Q: The target is 3-dehydroquinate dehydratase from Candidatus Hakubella thermalkaliphila: MKLELFQSNHEGEIIDRIHQAIGQTDILIINPGALTHYSYSLRDALAAADMVKIEVHISNIYAREEWRRTSVISPVVDGVISGCGSYGYELSLLAGLDLHQRRRSPSA

The starting design is an 85-residue minibinder: GPRPGETPEEYRERLERELEENGPLLVIFGPEERDPLAIERIVARLAILLLELGFVVREPLTEEQKEALREVSPELFREQYPEEQ

Backbone model:
Amino acid sequence: MKLELFQSNHEGEIIDRIHQAIGQTDILIINPGALTHYSYSLRDALAAADMVKIEVHISNIYAREEWRRTSVISPVVDGVISGCGSYGYELSLLAGLDLHQRRRSPSA
Amino acid sequence: GPRPGETPEEYRERLERELEENGPLLVIFGPEERDPLAIERIVARLAILLLELGFVVREPLTEEQKEALREVSPELFREQYPEEQ
């Protein structure tokens, strides 16, 4: 398993990185930050991506102000982990590995 | 299993190549992730989890990620970097 990371404050760079991952990535874990609540361009890029996708947030976004409770990303990912701290990334990896394996071997 | 006529070494090399050709785990940190040390710790913990599950982590860890690995699992660090004691 090759572990790759990417950080950007720029919506377009994140979208470009997702496009580059198509056909080459088994599992995508993304913390979209504030883009979570409004970026339909990011949502479109994620919807076009063909791998297992997990949305992660360190804090519980549902305990925040009203506009932060909506994720335009959640409908196009395979799972959401929110409010588990940085451990949420490890939980996302475990969930992603399990979902990826189930797609290859559904009888298990 | 090994293919007909494949030696044990050829089999192991083929499996390693096939694992390397599998798609990566990609982790994207968006705009709200502003602490570079927090990112490095998260990446180190993900690398540790992959190693504990028996995966080969192909990208070299940074020195900060190695130090995080040493803190969390000295035993796993010694296995992965025996010459860096």
């Amino acid at each position: 398993m090759k572990l790759e990371l990417f950080q950007s404050n720029h919506e377009g760079e994140i979208i470009d990185r997702i496009h580059q991952a198509i056909g080459q990535t088994d599992i995508l874990i993304i913390n979209p930050g504030a883009l979570t609540h409004y970026s339909y361009s990011l949502r479109d890029a994620l919807a076009a991506a063909d791998m297992v996708k997990i949305e992660v947030h360190i804090s519980n976004i549902y305990a925040r102000e009203e506009w932060r409770r909506t994720s335009v990303i959640s409908p196009v990912v395979d799972g959401v982990i929110s409010g588990c701290g940085s451990y949420g990334y490890e939980l996302s990896l475990l969930a992603g590995l399990d979902l990826h394996q189930r797609r290859r071997s559904p009888s298990a | 299993g090994p293919r007909p006529g494949e030696t044990p070494e050829e089999y192991r090399e083929r499996l390693e190549r096939e694992l390397e050709e599998n798609g990566p785990l990609l982790v994207i940190f968006g705009p709200e992730e502003r602490d570079p040390l927090a990112i490095e710790r998260i990446v180190a913990r993900l690398a540790i989890l992959l190693l504990e599950l028996g995966f080969v982590v192909r990208e070299p860890l940074t020195e900060e990620q190695k130090e995080a690995l040493r803190e969390v699992s000295p035993e796993l660090f010694r296995e992965q970097y025996p010459e860096e004691q």

Where do they meet?

A: All structures and binding effects here are computed, not measured. The binder's strand, residues 24 to 29, lies between two target strands, making backbone hydrogen bonds along K2 to S8 and D26 to N31. Its second helix rests against the target helix bearing Y89, E90 and L93, and the following loop runs beside the target's N-terminus. Each mutant is made from, and compared with, the best design so far, called the reference.

Q: Is the L25->K + F29->W mutant worse at binding than the starting reference?

A: Yes, it is predicted to be far worse, with no reliable bound arrangement. Binder L25 normally nestles among target M1, L3, I27, I29 and L93, while binder F29 meets target Q7 and Y89. Burying a charge or crowding in a larger ring could each be responsible.

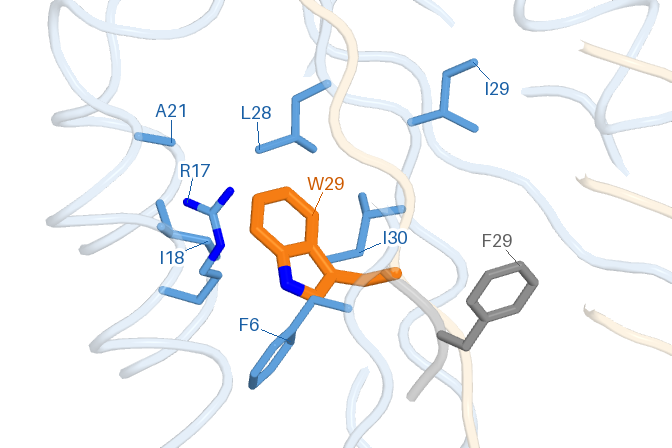
F29->W is shown with the old side chain gray, the new one orange, and target residues including F6, I18 and L28 blue. Here and below, any dashes link polar atoms that lie close in one sampled model; some don't hold up in repeat predictions, and the text doesn't count them.

Q: Is L26->K an upgrade over the reference?

A: No, it's a predicted sideways move. Binder L26 lies against target E4, R17 and L28. Lysine keeps the backbone pairing and forms a salt bridge with target E4, but its charge sits near target R17, so attraction and repulsion may cancel.

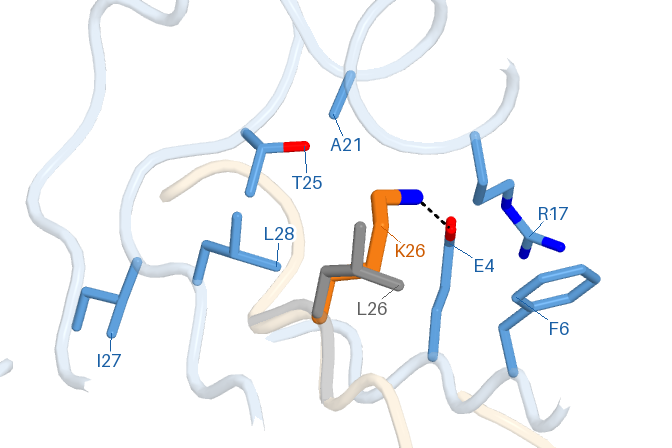
L26->K is shown with target residues including E4, R17 and L28.

Q: Is binding impaired by I42->F + V56->I?

A: Yes, severely in the prediction, which yields no dependable complex. Binder I42 fits against target S86 and Y89, where a rigid ring may be too bulky. Binder V56 holds target M1 through its backbone. The effects of the two mutations cannot be separated.

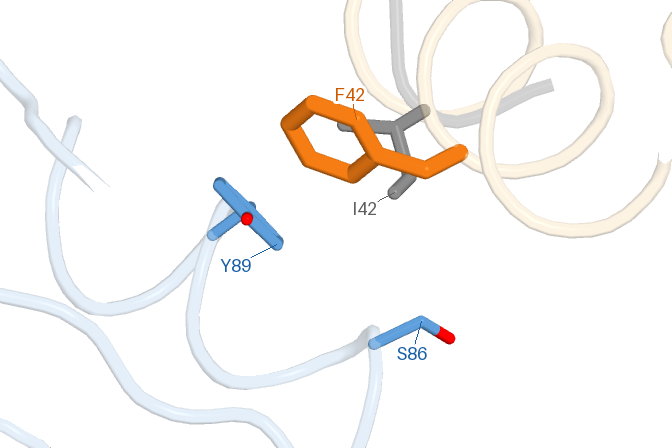
I42->F is shown with target S86 and Y89.

Q: Does the E59->D mutant bind worse than the reference?

A: No, it is computed to be equivalent. The shorter acid trades this loop's contact with target L3 for a salt bridge to target K2. It remains near the negative charge of target E4, which may limit any benefit.

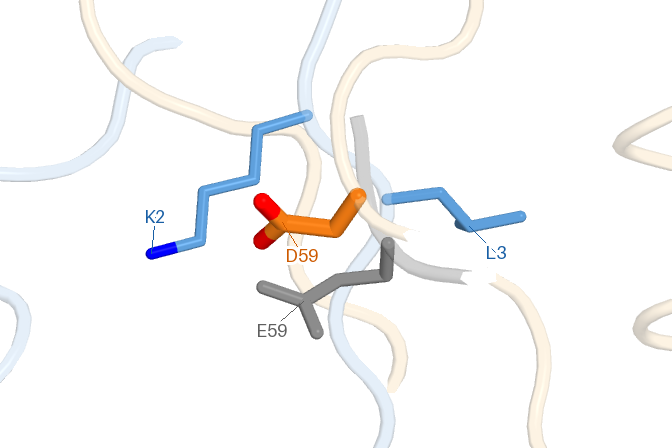
E59->D is shown with target K2 and L3.

Q: Is E33->R + Q65->I an upgrade for binding?

A: No, the expected result is a sideways move. Binder E33 only grazes the target, and arginine finds no lasting partner. Binder position 65 just brushes target L5 with either side chain. Both seem peripheral in this design.

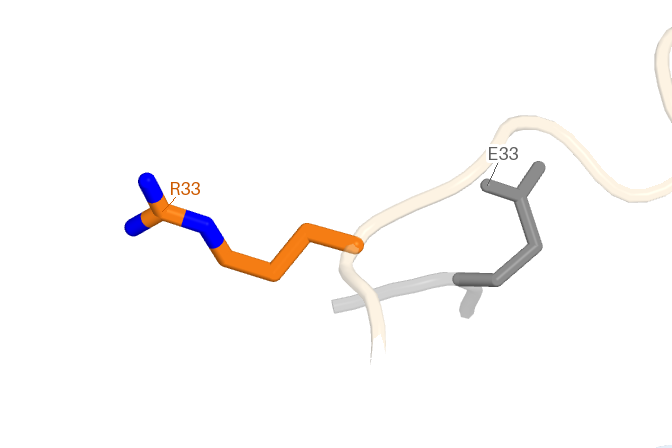
E33->R is shown with the old binder overlaid on the new pose and no target residue near enough to draw.

Q: Does L19->F + P24->R impair binding?

A: Not at all; predicted binding is enhanced, and this becomes the reference. In the binder's first helix, L19 hardly reaches target M1, whereas phenylalanine contacts target M1, D26, L97, H100 and R104. At the start of the binder strand, arginine replaces proline's packing with a salt bridge to target E4 and added hydrogen bonds to the backbone of target Q24 and I27. Unlike proline, it has a backbone NH available for strand pairing. Neighbouring binder residues also gain backbone bonds to target M1 and K2. Either mutation, or both, could supply the gain.

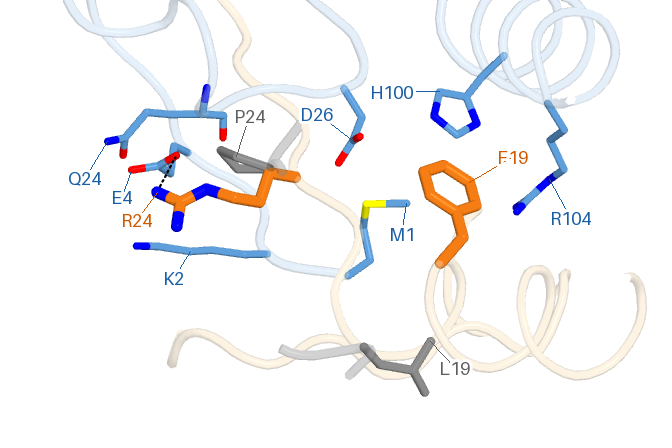
L19->F + P24->R is shown with target residues including M1, E4, D26 and H100.

Q: Is the E40->M mutant worse at binding than this new reference?

A: No, it is predicted to be equivalent and is not kept. Binder E40, on the second helix, has no consistent target contact. Methionine reaches target L5, but that hydrophobic contact apparently adds too little in this setting.

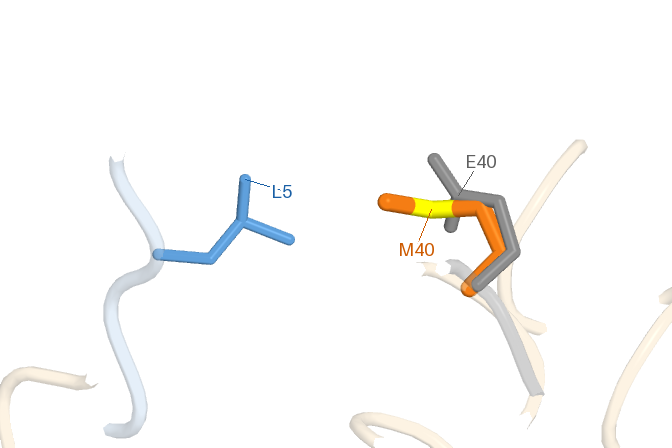
E40->M is shown with target L5.

Q: Is L25->F + R45->W an upgrade?

A: No, it's a predicted downgrade. Phenylalanine occupies much the same hydrophobic pocket as binder L25, adding target M1 and L97 but losing target I29, so its shape may fit less well. Tryptophan still touches target E90 but lacks arginine's complementary charge. Either could account for the decline.

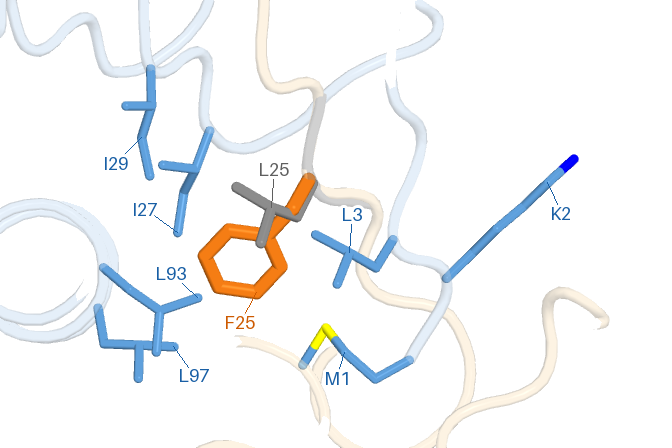
L25->F is shown with target residues including L3, I27, I29 and L93.

Q: Is binding impaired by E33->V?

A: No, it's preserved in the model. Where glutamate only skims the surface, valine touches target N31 and bonds through its backbone to target Q7. These loop contacts bring no clear advantage, and the reference stands.

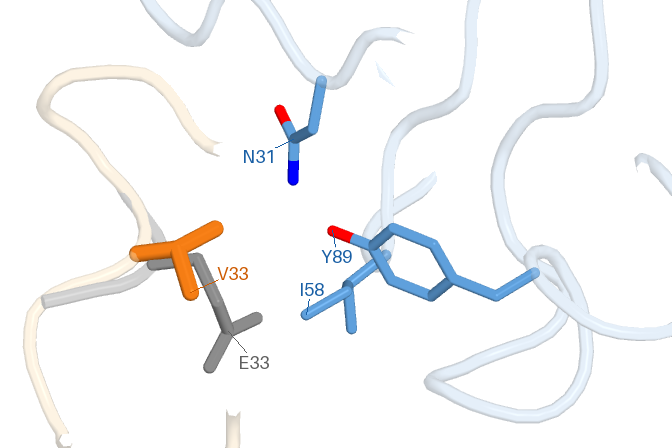
E33->V is shown with target N31, I58 and Y89.

Q: Does the R24->P + L50->K mutant bind worse than the reference?

A: Yes, far worse by prediction, and it cannot be placed on the target with confidence. Proline cannot reproduce binder R24's salt bridge or all its hydrogen bonds, while lysine puts a charge where binder L50 meets target M1 and L93. The starting design docks with proline, which casts suspicion on the lysine without isolating it.

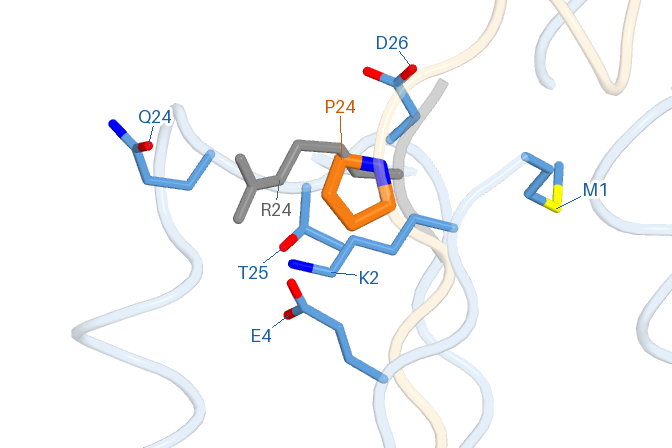
R24->P is shown with target residues including E4, Q24 and D26.

Q: Is E33->V + E59->L an upgrade over the reference?

A: Yes, it's a predicted upgrade, and both mutations carry forward. Binder V33 only brushes target Q7. Binder position 59 shifts from target K2 to L3, a natural partner for leucine, and binder R58 gains a backbone bond to that same residue. Since E33->V alone is neutral, the leucine probably drives the gain, perhaps with the valine's help.

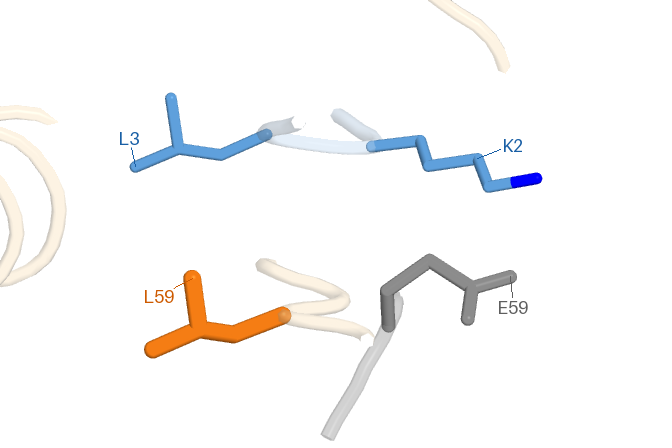
E59->L is shown with target K2 and L3.

Q: Does L46->R + F55->M impair binding?

A: Yes, modelled binding is impaired. Binder L46 sits against target Y89, E90 and L93; arginine leaves them for target M1. Binder F55 covers target M1 and L97, while methionine holds no stable contact. The binder's first helix finds new partners, but these apparently cannot replace the hydrophobic packing lost at the two positions.

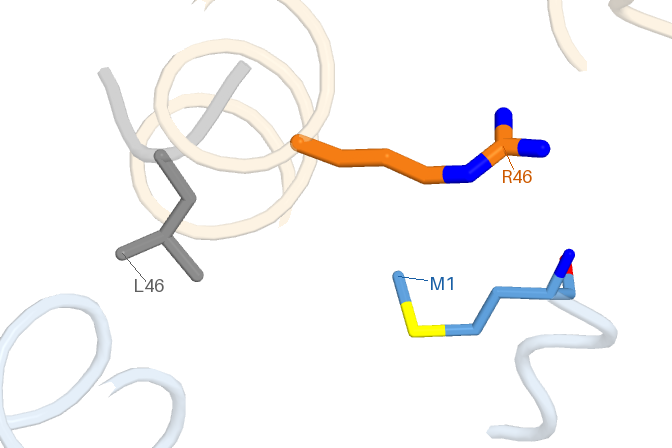
L46->R is shown with target M1, the old binder overlaid on the new pose.

Q: Made from the current reference, is the E40->M mutant worse at binding?

A: No, it is predicted to be better and becomes the reference. Methionine again reaches target L5, where glutamate has no regular partner. This time binder R24 moves its salt bridge from target E4 to D26, binder I28 meets target R17, and binder E32 hydrogen-bonds to target N31. The mutation's value seems to depend on the surrounding sequence, since its own contact does not explain the differing outcomes.

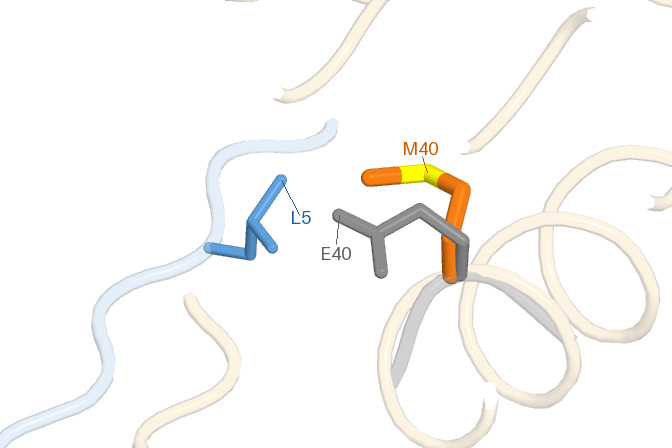
E40->M is shown beside target L5.

Q: Is L26->K + L53->I an upgrade?

A: No, it's computed as a sideways move. Lysine again pairs with target E4 while approaching the positive charge of target R17, plausibly an even trade. Binder position 53 stays at the fringe of target L94 and L97 with either side chain.

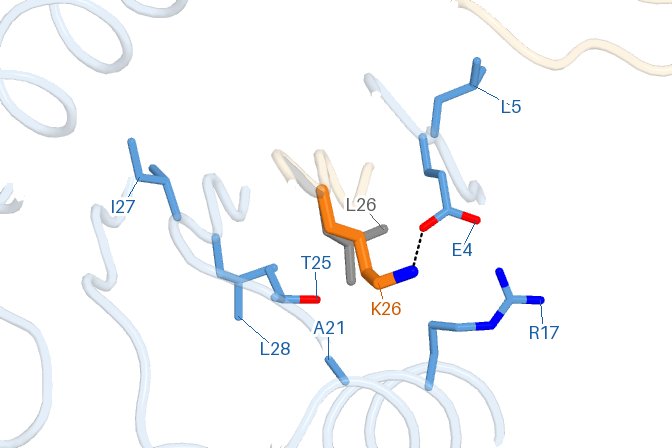
L26->K is shown with target residues including E4, R17 and A21.

Q: Is binding impaired by Q65->W?

A: Yes, it is expected to be impaired. On the binder's third helix, both glutamine and tryptophan lean on target L5, so the local contacts offer no explanation. Elsewhere, binder R24, I28 and E32 lose their respective links to target D26, R17 and N31, suggesting that the large ring alters how the binder sits.

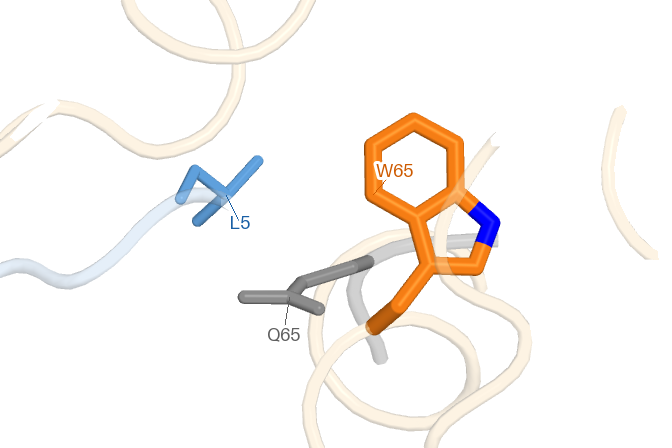
Q65->W is shown with target L5.

Q: Does the L26->F mutant bind worse than the reference?

A: No, the two are equivalent in the prediction. The ring keeps leucine's partners and adds target F6 and A21, but binder I28 loses touch with target F6 and R17. Packing seems to be merely redistributed along the strand.

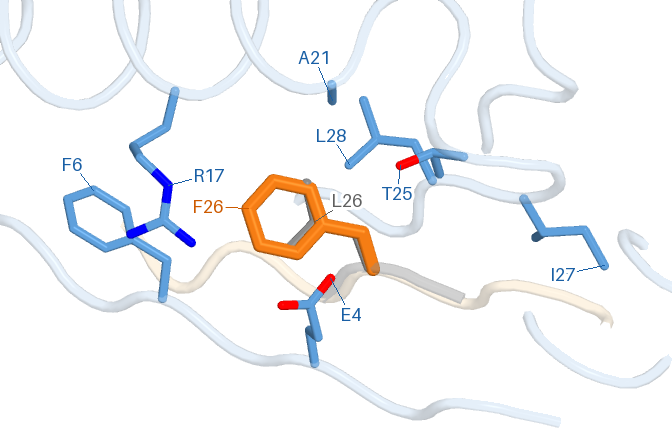
L26->F is shown with target residues including F6, R17 and A21.

Q: Is E20->Q + E32->D an upgrade for binding?

A: No, it's a predicted sideways move. Binder position 20 bonds to target M1 through its backbone, which glutamine does too. In the binder's loop, the shorter D32 gives up a hydrogen bond to target N31 and settles against target G33, at no evident cost.

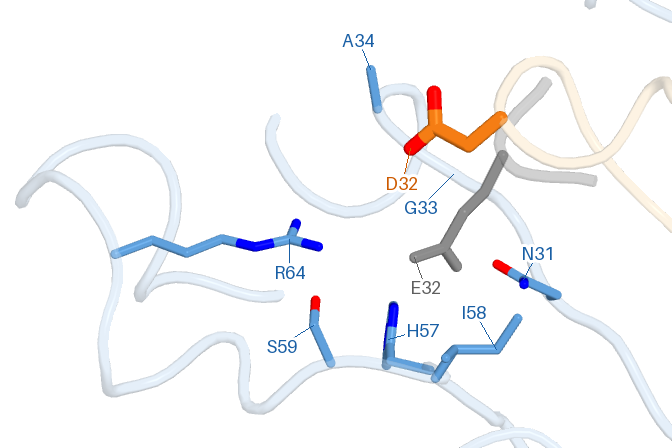
E32->D is shown with target residues including N31 and G33.

Q: Does E32->M impair binding?

A: No, computed binding is preserved, and the reference stays. Methionine exchanges glutamate's hold on target N31 for contact with target Q7 and a backbone bond to target N9. This loop position appears to accept quite different chemistries.

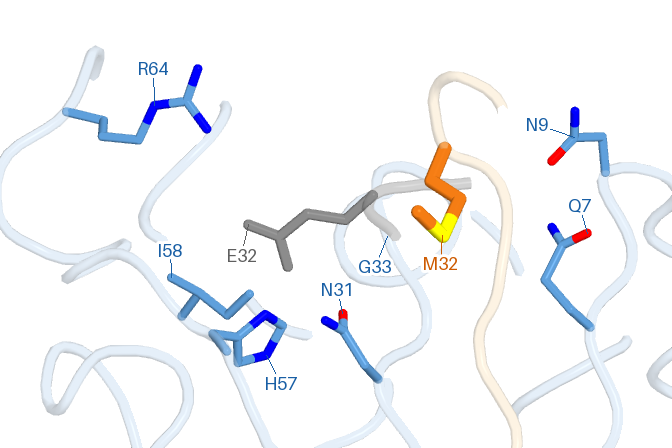
E32->M is shown with target residues including Q7, N9 and N31.

Q: Which design ranks best overall?

A: The one carrying L19->F + P24->R + E33->V + E40->M + E59->L. Its interface is modelled with confidence, and it is predicted to bind far better than the start.

Its sequence is: GPRPGETPEEYRERLEREFEENGRLLVIFGPEVRDPLAIMRIVARLAILLLELGFVVRLPLTEEQKEALREVSPELFREQYPEEQ

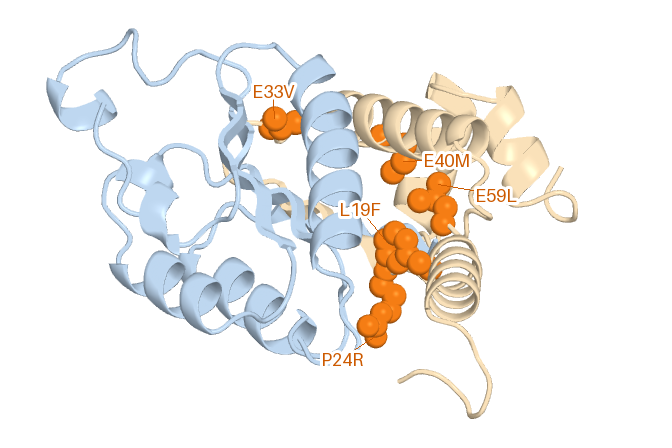
The whole final complex is shown with the target pale blue, the binder pale orange, and side chains that differ from the start as orange spheres.

Q: What does this target want from a binder?

A: The predictions favor a strand paired with target backbone on both edges, with binder L25, V27, I28 and F29 supplying hydrophobic side chains. Alongside it, they favor aliphatic residues at binder 42, 46, 49 and 50 against the target helix around Y89 and L93, with binder R45 facing target E90. That picture rests on contacts and paired mutations, so individual contributions remain uncertain.

They also favor covering the target's N-terminal stretch with nonpolar groups: binder F19 and F55 at target M1, binder L59 at target L3 and, depending on context, binder M40 at target L5. Arginine at binder 24, favored together with F19, extends the hydrogen bonding. Binder positions 26, 32 and 33 tolerate both charged and nonpolar residues.

The predictions disfavor mutants that put charge at binder 25, 46 or 50, or larger aromatic rings at 25, 29, 42, 45 or 65, although only the tryptophan at 65 is judged on its own.